Sequence edits in a minibinder against an Araneus ventricosus polymerase

The target was an RNA-directed DNA polymerase from Araneus ventricosus.

Target sequence: MTTEDTWSVSEIQKAQLEDPDIRPILEKKLKLADRPSREEIAQESPATKRYWTLWDSLYLKDGVLYRKWESDDGRSCRWQLILPKSRIQAVLQETHDSASGGHFGVMKTLRRTREQYYWDRLHASDVVYRVQRSRNASQKLFTLIC

Starting binder sequence: MEELLRKIKKAIKREKRRGYFDYEMVKEAGELDEEMLAYLKNELKNGIKIAVFEAVDEYDKKQ

Here is the predicted structure of the unmutated complex.
Amino acid sequence: MTTEDTWSVSEIQKAQLEDPDIRPILEKKLKLADRPSREEIAQESPATKRYWTLWDSLYLKDGVLYRKWESDDGRSCRWQLILPKSRIQAVLQETHDSASGGHFGVMKTLRRTREQYYWDRLHASDVVYRVQRSRNASQKLFTLIC
Amino acid sequence: MEELLRKIKKAIKREKRRGYFDYEMVKEAGELDEEMLAYLKNELKNGIKIAVFEAVDEYDKKQ
């Protein structure tokens, strides 16, 4: 079951509006506003400012915020859903559970995630960190019980 | 002026190191193909843009 299969458009937009880092960008896009100046976003969170830096690659599709990624040669193009913070761990866990375990599973999790999603500071190291913390916590509990 | 330029150069260098670290992780995992390399290059360019913005933003707040 993919996230798109379980989430309606209105549920996704609601989740984006509830994210304080995404909401300012989404609201301005919904109003068809031009890119805010640096002064207009100066008081926003650092994460909002990082999203603002990417303004020209952010688009609305059915009222939902996406990032369009294009390779330098134009041969690759992906639409990545801007994923609210509240959903990141669940998406990574679901994606990881469908992949092979171990180190290869972590990097394949990154590959599958970037095909569908984007979030602030999405890097290979962030995915590794989040997945390794989950496995390390599970390993420590298992060791303690045994 | 010279302090700002120095801060920008440091931010770019730090972001390049992170990008190389990410590249090596993906390569060692056997997941580096043409599309993944293009993605990592794009993320590095975006990361540098963001790092420069943040360096300038922090400098302006101190002024």
């Amino acid at each position: 079951m993919t996230t798109e299969d379980t989430w309606s458009v209105s549920e996704i937009q609601k989740a984006q509006l509830e994210d304080p880092d995404i909401r300012p960008i989404l609201e301005k896009k919904l109003k068809l506003a031009d890119r805010p100046s640096r002064e207009e976003i100066a008081q926003e969170s650092p994460a909002t400012k990082r999203y603002w830096t990417l303004w020209d690659s952010l688009y609305l599709k059915d009222g939902v915020l996406y990032r369009k990624w294009e390779s330098d040669d134009g041969r690759s193009c992906r639409w990545q859903l801007i994923l609210p913070k509240s959903r990141i761990q669940a998406v990574l866990q679901e994606t990881h559970d469908s992949a092979s375990g171990g180190h290869f599973g972590v990097m394949k999790t990154l590959r599958r995630t970037r095909e569908q999603y984007y979030w602030d500071r999405l890097h290979a190291s962030d995915v590794v960190y989040r997945v390794q913390r989950s496995r390390n916590a599970s390993q420590k509990l298992f060791t303690l019980i045994c | 002026m010279e302090e700002l330029l120095r801060k920008i150069k440091k931010a770019i260098k730090r972001e390049k190191r992170r990008g190389y670290f990410d590249y090596e992780m993906v390569k060692e995992a056997g997941e580096l193909d043409e599309e993944m390399l293009a993605y990592l290059k794009n993320e590095l360019k975006n990361g540098i843009k963001i790092a420069v913005f943040e360096a300038v933003d922090e400098y302006d707040k101190k002024q």

All structures were computed models of the complex, and all binding outcomes were predicted from them rather than measured.

Mutant 1. Once D22E and D57E were in the sequence, predicted affinity was higher. In the binder's first helix, Asp22 had lain against target Ala124 and hydrogen-bonded to Ser125; Glu22, one methylene longer, instead formed a salt bridge with target Arg114. In the second helix, Glu57 gave up the aspartate's bridge to target Arg38 but kept the one to Lys49 and packed against that residue. Binder Tyr39 also gained a hydrogen bond to target Gln80, while binder Arg18 lost one to His123. Reaching Arg114 may have helped, although neither edit was tested alone. Both were carried forward in the incumbent, the best design so far.

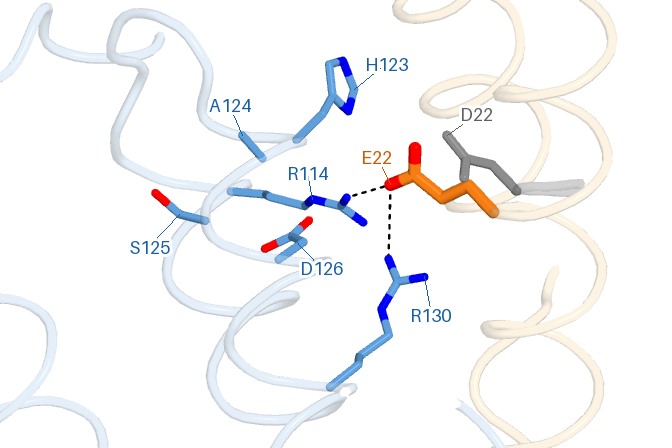
The D22E edit near target Arg114, Ala124 and Ser125, with the old side chain in gray, the new one in orange and target residues in blue. Dashes in these pictures mark polar contacts in a single prediction; some don't hold up in repeat predictions, and the text doesn't count them.

Mutant 2. Under E22I, E24D and E54M, the modelled interaction was strongly disfavoured relative to the incumbent, which was retained. Binder Glu22 and Glu54 had paired with target Arg114 and Arg50, respectively, whereas Glu24 had no consistent partner. The mutant could not be placed reliably on the target. Replacing a salt-bridging acid with a hydrophobic residue on each helix was a plausible cause.

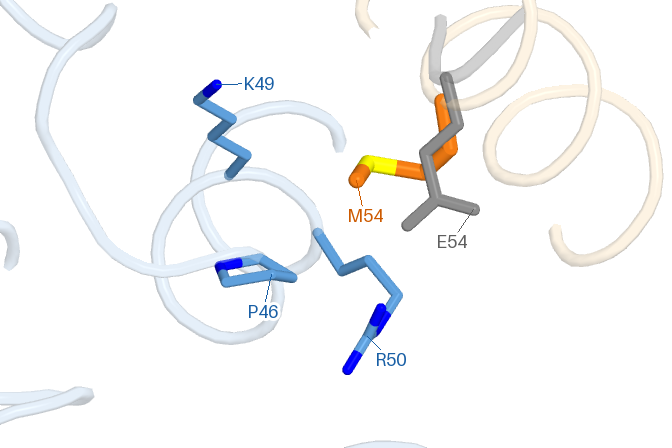
The E54M edit near target Pro46, Lys49 and Arg50.

Mutant 3. In the mutant carrying E31T, E43R and E54V, predicted binding was far weaker than in the incumbent, and the edits were discarded. Glu31, in the loop between the binder's helices, had made a backbone hydrogen bond to target Arg111, while Glu43 and Glu54 had bridged to target Arg67 and Arg50. No dependable arrangement of the complex emerged. Removing three acids and adding a base probably suited this arginine-rich surface poorly.

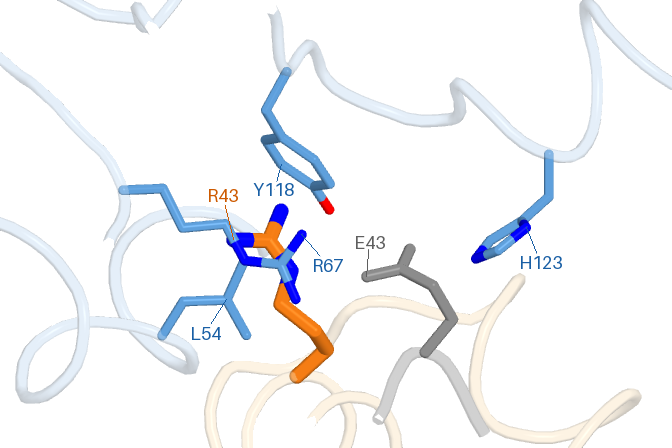
The E43R edit, superimposed on the incumbent's pose, near target Leu54, Arg67, Tyr118 and His123.

Mutant 4. With R17G and L40I, the binder was predicted to grip the target about as well as before, and the incumbent stayed. Binder Arg17 and Leu40 had only grazed target Leu144 and Arg114, respectively, and neither replacement made a lasting contact. Binder Lys49 gained a hydrogen bond to the backbone of target Thr53. The result was consistent with both edited positions being peripheral to the interface.

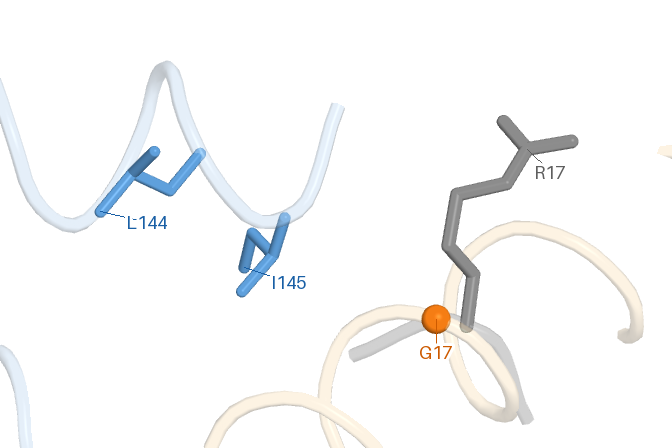
The R17G edit near target Leu144 and Ile145.

Mutant 5. Once E24I, Y39N and N42T were introduced, computed affinity was much lower, and none was kept. Binder Tyr39 had rested against target Trp69 and Arg114 and hydrogen-bonded to Gln80. Binder Asn42 had also touched Trp69, with hydrogen bonds to target Arg67 and the Glu70 backbone; binder Glu24 had no regular contact. The mutant's placement was uncertain, but an asparagine at 39 would offer the tryptophan much less surface than an aromatic ring, and the edit at 42 may have compounded that loss.

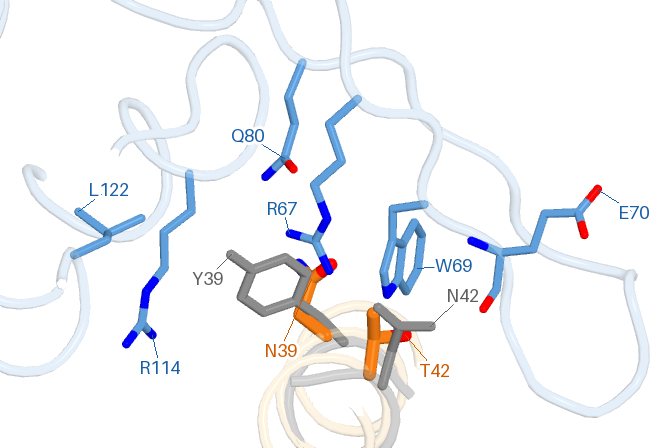
The Y39N and N42T edits, superimposed on the incumbent's pose, near target Arg67, Trp69, Gln80 and Arg114.

Mutant 6. Under F21R, interaction with the target was predicted to be favoured, and this mutant became the incumbent. Phe21, in the binder's first helix, had packed against target Lys140 and Leu144, whereas Arg21 found no stable partner. That packing was evidently dispensable, but the contacts did not explain the improvement.

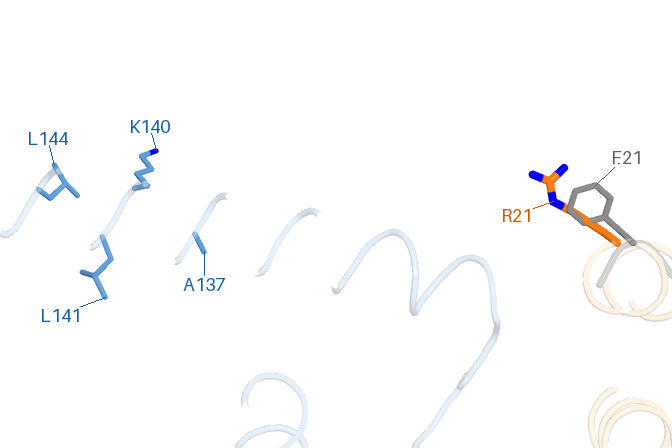
The F21R edit near target Ala137, Lys140, Leu141 and Leu144.

Mutant 7. In the E31P mutant, modelled binding was far weaker than in the incumbent, and the edit was dropped. Binder Glu31 had lain against target Met107 and Lys108 and held Arg111 through both a salt bridge and a backbone hydrogen bond. Pro31 merely brushed Met107. The effect extended into the first helix, where binder Glu22 lost its bridge to target Arg114 and Met25 exchanged target Met107 and Ala124 for Ser125. Proline has no charge and restricts the backbone, so it probably cost the loop both its attraction to Arg111 and its fit.

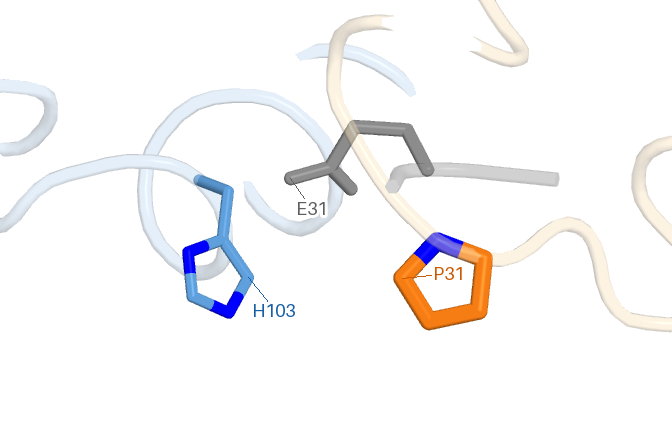
The E31P edit near target His103, with the previous binder superimposed on the new pose.

Mutant 8. With A38M and I50Q, the binder was expected to hold the target far less well, and the incumbent stood. Binder Ala38 had fitted against target Trp69, but the larger Met38 only skimmed Trp69 and Ser71. Binder Ile50 had packed against target Arg50, Thr53 and Leu54; Gln50 gained a hydrogen bond to the Arg50 backbone but lost Leu54. Binder Glu54 also stopped packing against Arg50. Excess bulk at 38, polarity at 50 or both could have been responsible.

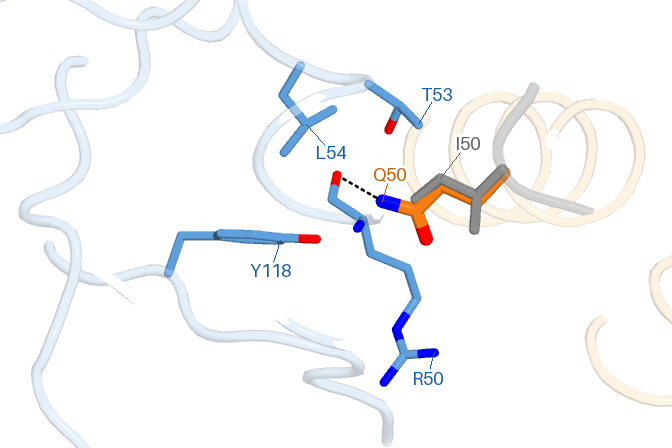
The I50Q edit near target Arg50, Thr53, Leu54 and Tyr118.

Mutant 9. Once E57G was in place, predicted affinity fell sharply, and the edit was rejected. Binder Glu57 had both packed against and salt-bridged to target Lys49, and without it the binder had no well-defined position on the target. Glycine offers neither side-chain packing nor charge and tends to destabilize helices, so it may have weakened the end of the second helix as well as removing an anchor.

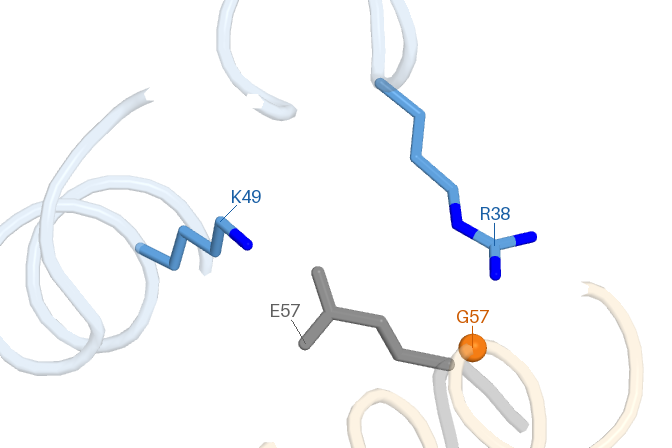
The E57G edit, superimposed on the incumbent's pose, near target Arg38 and Lys49.

Mutant 10. Under L40M and N46D, the computed interaction was favoured, and both edits entered the incumbent. Binder Asp46 preserved the asparagine's packing against target Leu54 and added a salt bridge to Arg67, although binder Asn42 lost its hydrogen bonds to target Arg67 and Glu70. Binder Met40 lacked even the leucine's marginal contact with target Arg114. Adding a charge at 46 with little change in shape was the likelier source of the gain, though it was not isolated.

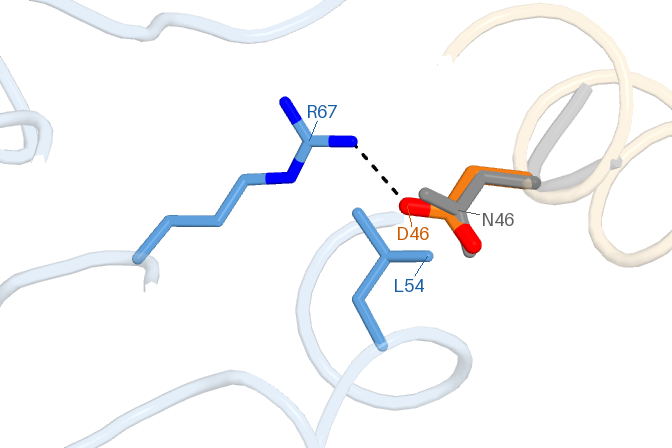
The N46D edit near target Leu54 and Arg67.

Mutant 11. In the mutant carrying M25D, D46Y and E57Y, predicted binding was much weaker than in the incumbent, which was kept. Binder Met25 had covered target Met107 and Ala124, a nonpolar patch that would poorly accommodate aspartate. The tyrosines replaced the acids paired with target Arg67 and Lys49. No trustworthy model of the complex resulted, and any of the three edits could have contributed.

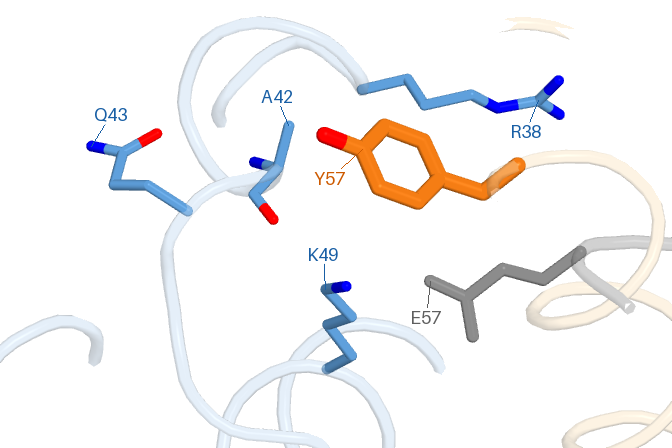
The E57Y edit near target Arg38, Ala42, Gln43 and Lys49.

Mutant 12. With K13D, V26Y and M40L, the binder was predicted to grip the target better, and it became the incumbent. Binder Val26 had scarcely reached target Met107, whereas Tyr26 packed against Met107 and Arg111 and hydrogen-bonded to Arg114. Binder position 13 had no persistent contact before or after, and M40L restored the original leucine with its light touch on Arg114. The tyrosine, combining a broad ring with a polar tip, was the most apparent explanation, but its effect was not separated from the others.

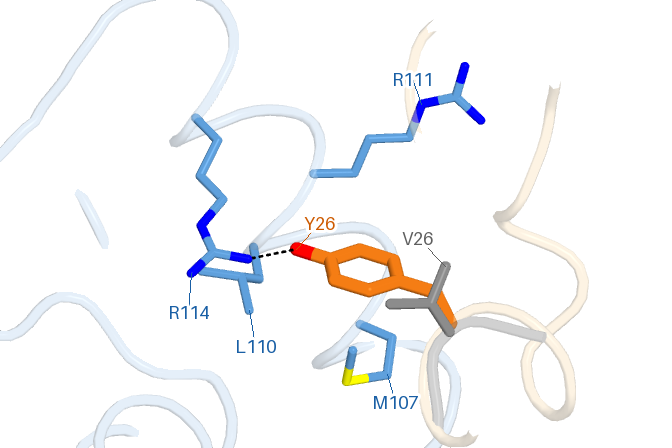
The V26Y edit near target Met107, Leu110, Arg111 and Arg114.

Mutant 13. Once D46I was in the sequence, expected affinity was lower, so Asp46 was retained. Binder Ile46 still packed against target Leu54 but could not form the salt bridge with Arg67, and binder Ile50 lost its own contact with Leu54. Together with mutant 10, this suggested that negative charge mattered more at 46 than added hydrophobicity.

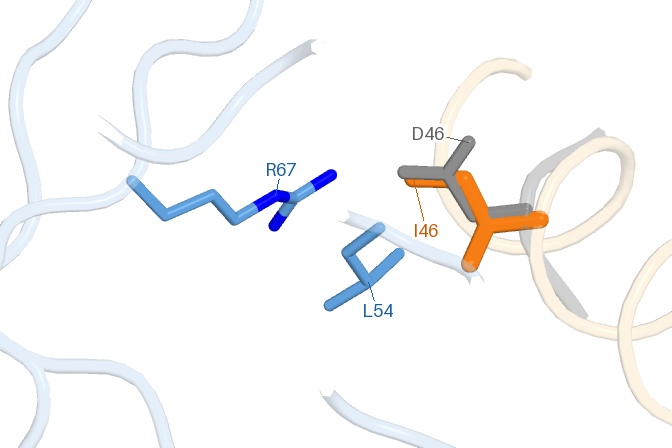
The D46I edit near target Leu54 and Arg67.

Mutant 14. Under E31K, the modelled interaction was disfavoured, and the incumbent was unchanged. Binder Lys31 kept the backbone hydrogen bond to target Arg111 and the contact with Lys108, but lost the salt bridge and the packing against Met107 and Arg111. Target Arg114 also switched its hydrogen bond from binder Tyr26 to Tyr39. Reversing the charge beside two basic residues probably caused the decline, and the surviving backbone bond may explain why it was milder than with proline.

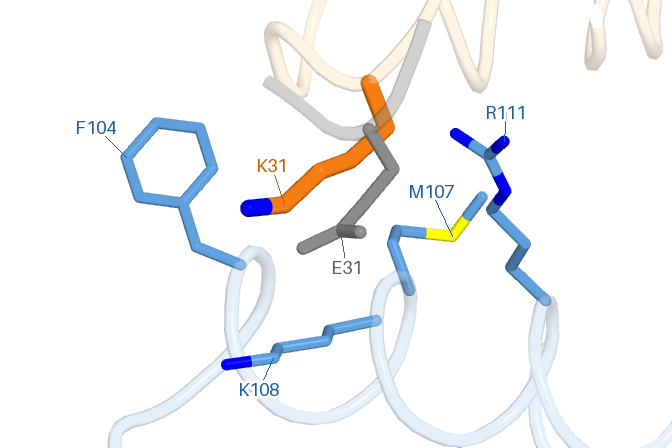
The E31K edit near target Phe104, Met107, Lys108 and Arg111.

Mutant 15. In the mutant carrying A29K and I50V, computed binding was weaker than in the incumbent, and neither edit was adopted. Binder Ala29 had sat against target Phe104 and Met107, of which Lys29 kept only Met107. Nearby, binder Glu22 and Met25 stopped packing against target Ala124, and Tyr26 traded its hydrogen bond to target Arg114 for one to the Met107 backbone. Binder Val50 retained all the isoleucine's partners. The contacts therefore pointed to a disturbed first helix, although a cost from the smaller valine could not be excluded.

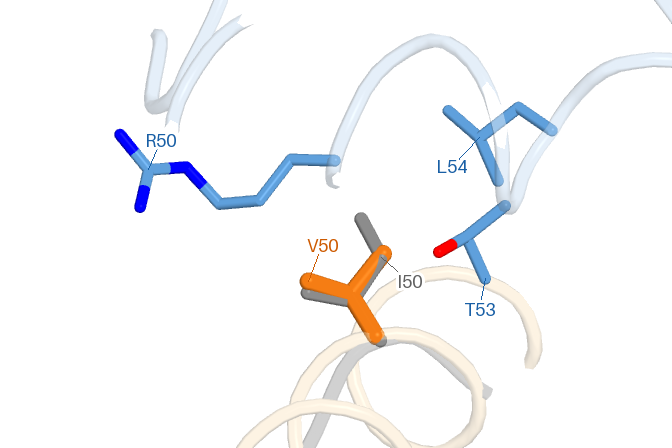
The I50V edit near target Arg50, Thr53 and Leu54.

Mutant 16. With Y26W and E43R, the binder's predicted grip was worse, and the incumbent remained. Binder Trp26 added packing against target Leu110 but lacked the tyrosine's hydrogen bond to Arg114. Binder Arg43 forfeited the bridge to target Arg67 and, despite a hydrogen bond to the Leu122 backbone, brought positive charge close to Arg114. Binder Tyr39 also lost its hydrogen bond to target Gln80 and its packing against Arg114. Charge repulsion would fit both this result and mutant 3, but E43R was never tested alone.

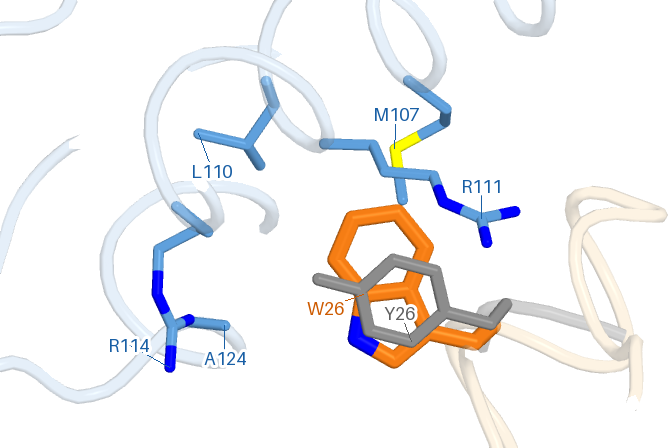
The Y26W edit near target Met107, Leu110, Arg111 and Arg114.

Mutant 17. Once E31K, D33Y and N42R were introduced, predicted affinity was far lower, and the edits were discarded. Both salt bridges from the binder's loop to target Arg111 disappeared: Lys31 had no settled contact, and Tyr33 only grazed target Met107. Binder Arg42 stayed against target Trp69 and hydrogen-bonded to Ser57, but lay near the like-charged Arg67. The binder shifted, separating its Arg18 from target His123 and breaking the bridge from Glu22 to target Arg114. A new bridge from binder Glu35 to Arg111 apparently did not compensate. The decline exceeded that with E31K alone, implicating one or both of the other edits.

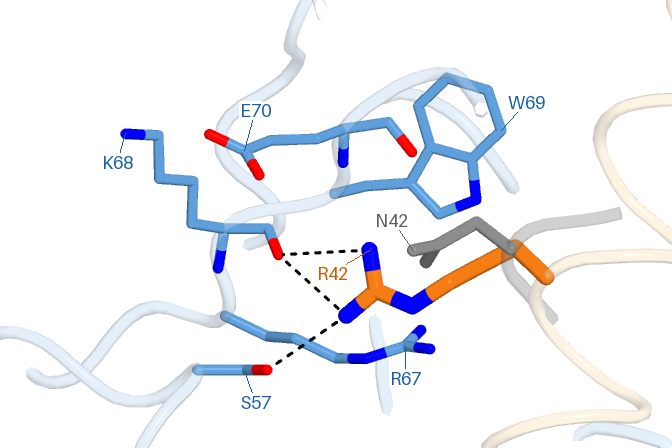
The N42R edit near target Ser57, Arg67 and Trp69.

The best design overall was mutant 12, which was predicted to bind far better than the starting binder and had a confidently modelled interface. Its net edits were K13D, F21R, D22E, V26Y, N46D and D57E.

Final binder sequence: MEELLRKIKKAIDREKRRGYREYEMYKEAGELDEEMLAYLKNELKDGIKIAVFEAVEEYDKKQ

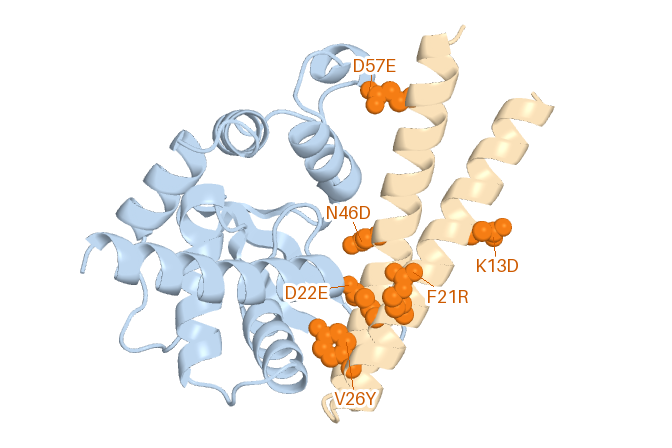
The final complex, with the target in pale blue, the binder in pale orange and side chains that differ from the start as orange spheres.

The predictions favoured a binder that met this target's arginines and lysines with well-placed acids. In the first helix and loop, binder Glu22 paired with target Arg114, and Glu31 and Asp33 with target Arg111. Along the second helix, binder Glu35 paired with target Arg78, Glu43 and Asp46 with Arg67, Glu54 with Arg50, Glu57 with Lys49, and Asp60 with Arg38. Single edits directly supported the acids at 31, 46 and 57; the case for the rest came from combined edits or contacts alone.

Between these charges, the favoured designs supplied close packing. Binder Tyr26 and Tyr39 combined ring contacts with hydrogen bonds to target Arg114 and Gln80. Hydrophobic binder Met25 and Ile50 covered the patches around target Met107 and Leu54, and the small Ala29 and Ala38 fitted against target Phe104 and Trp69. The predictions argued against proline or lysine at binder position 31, isoleucine at 46 and glycine at 57. Less directly, they disfavoured arginine at 42 or 43, loss of the acid at 54 or the ring at 39, long side chains at 29 or 38, and polar ones at 25 or 50.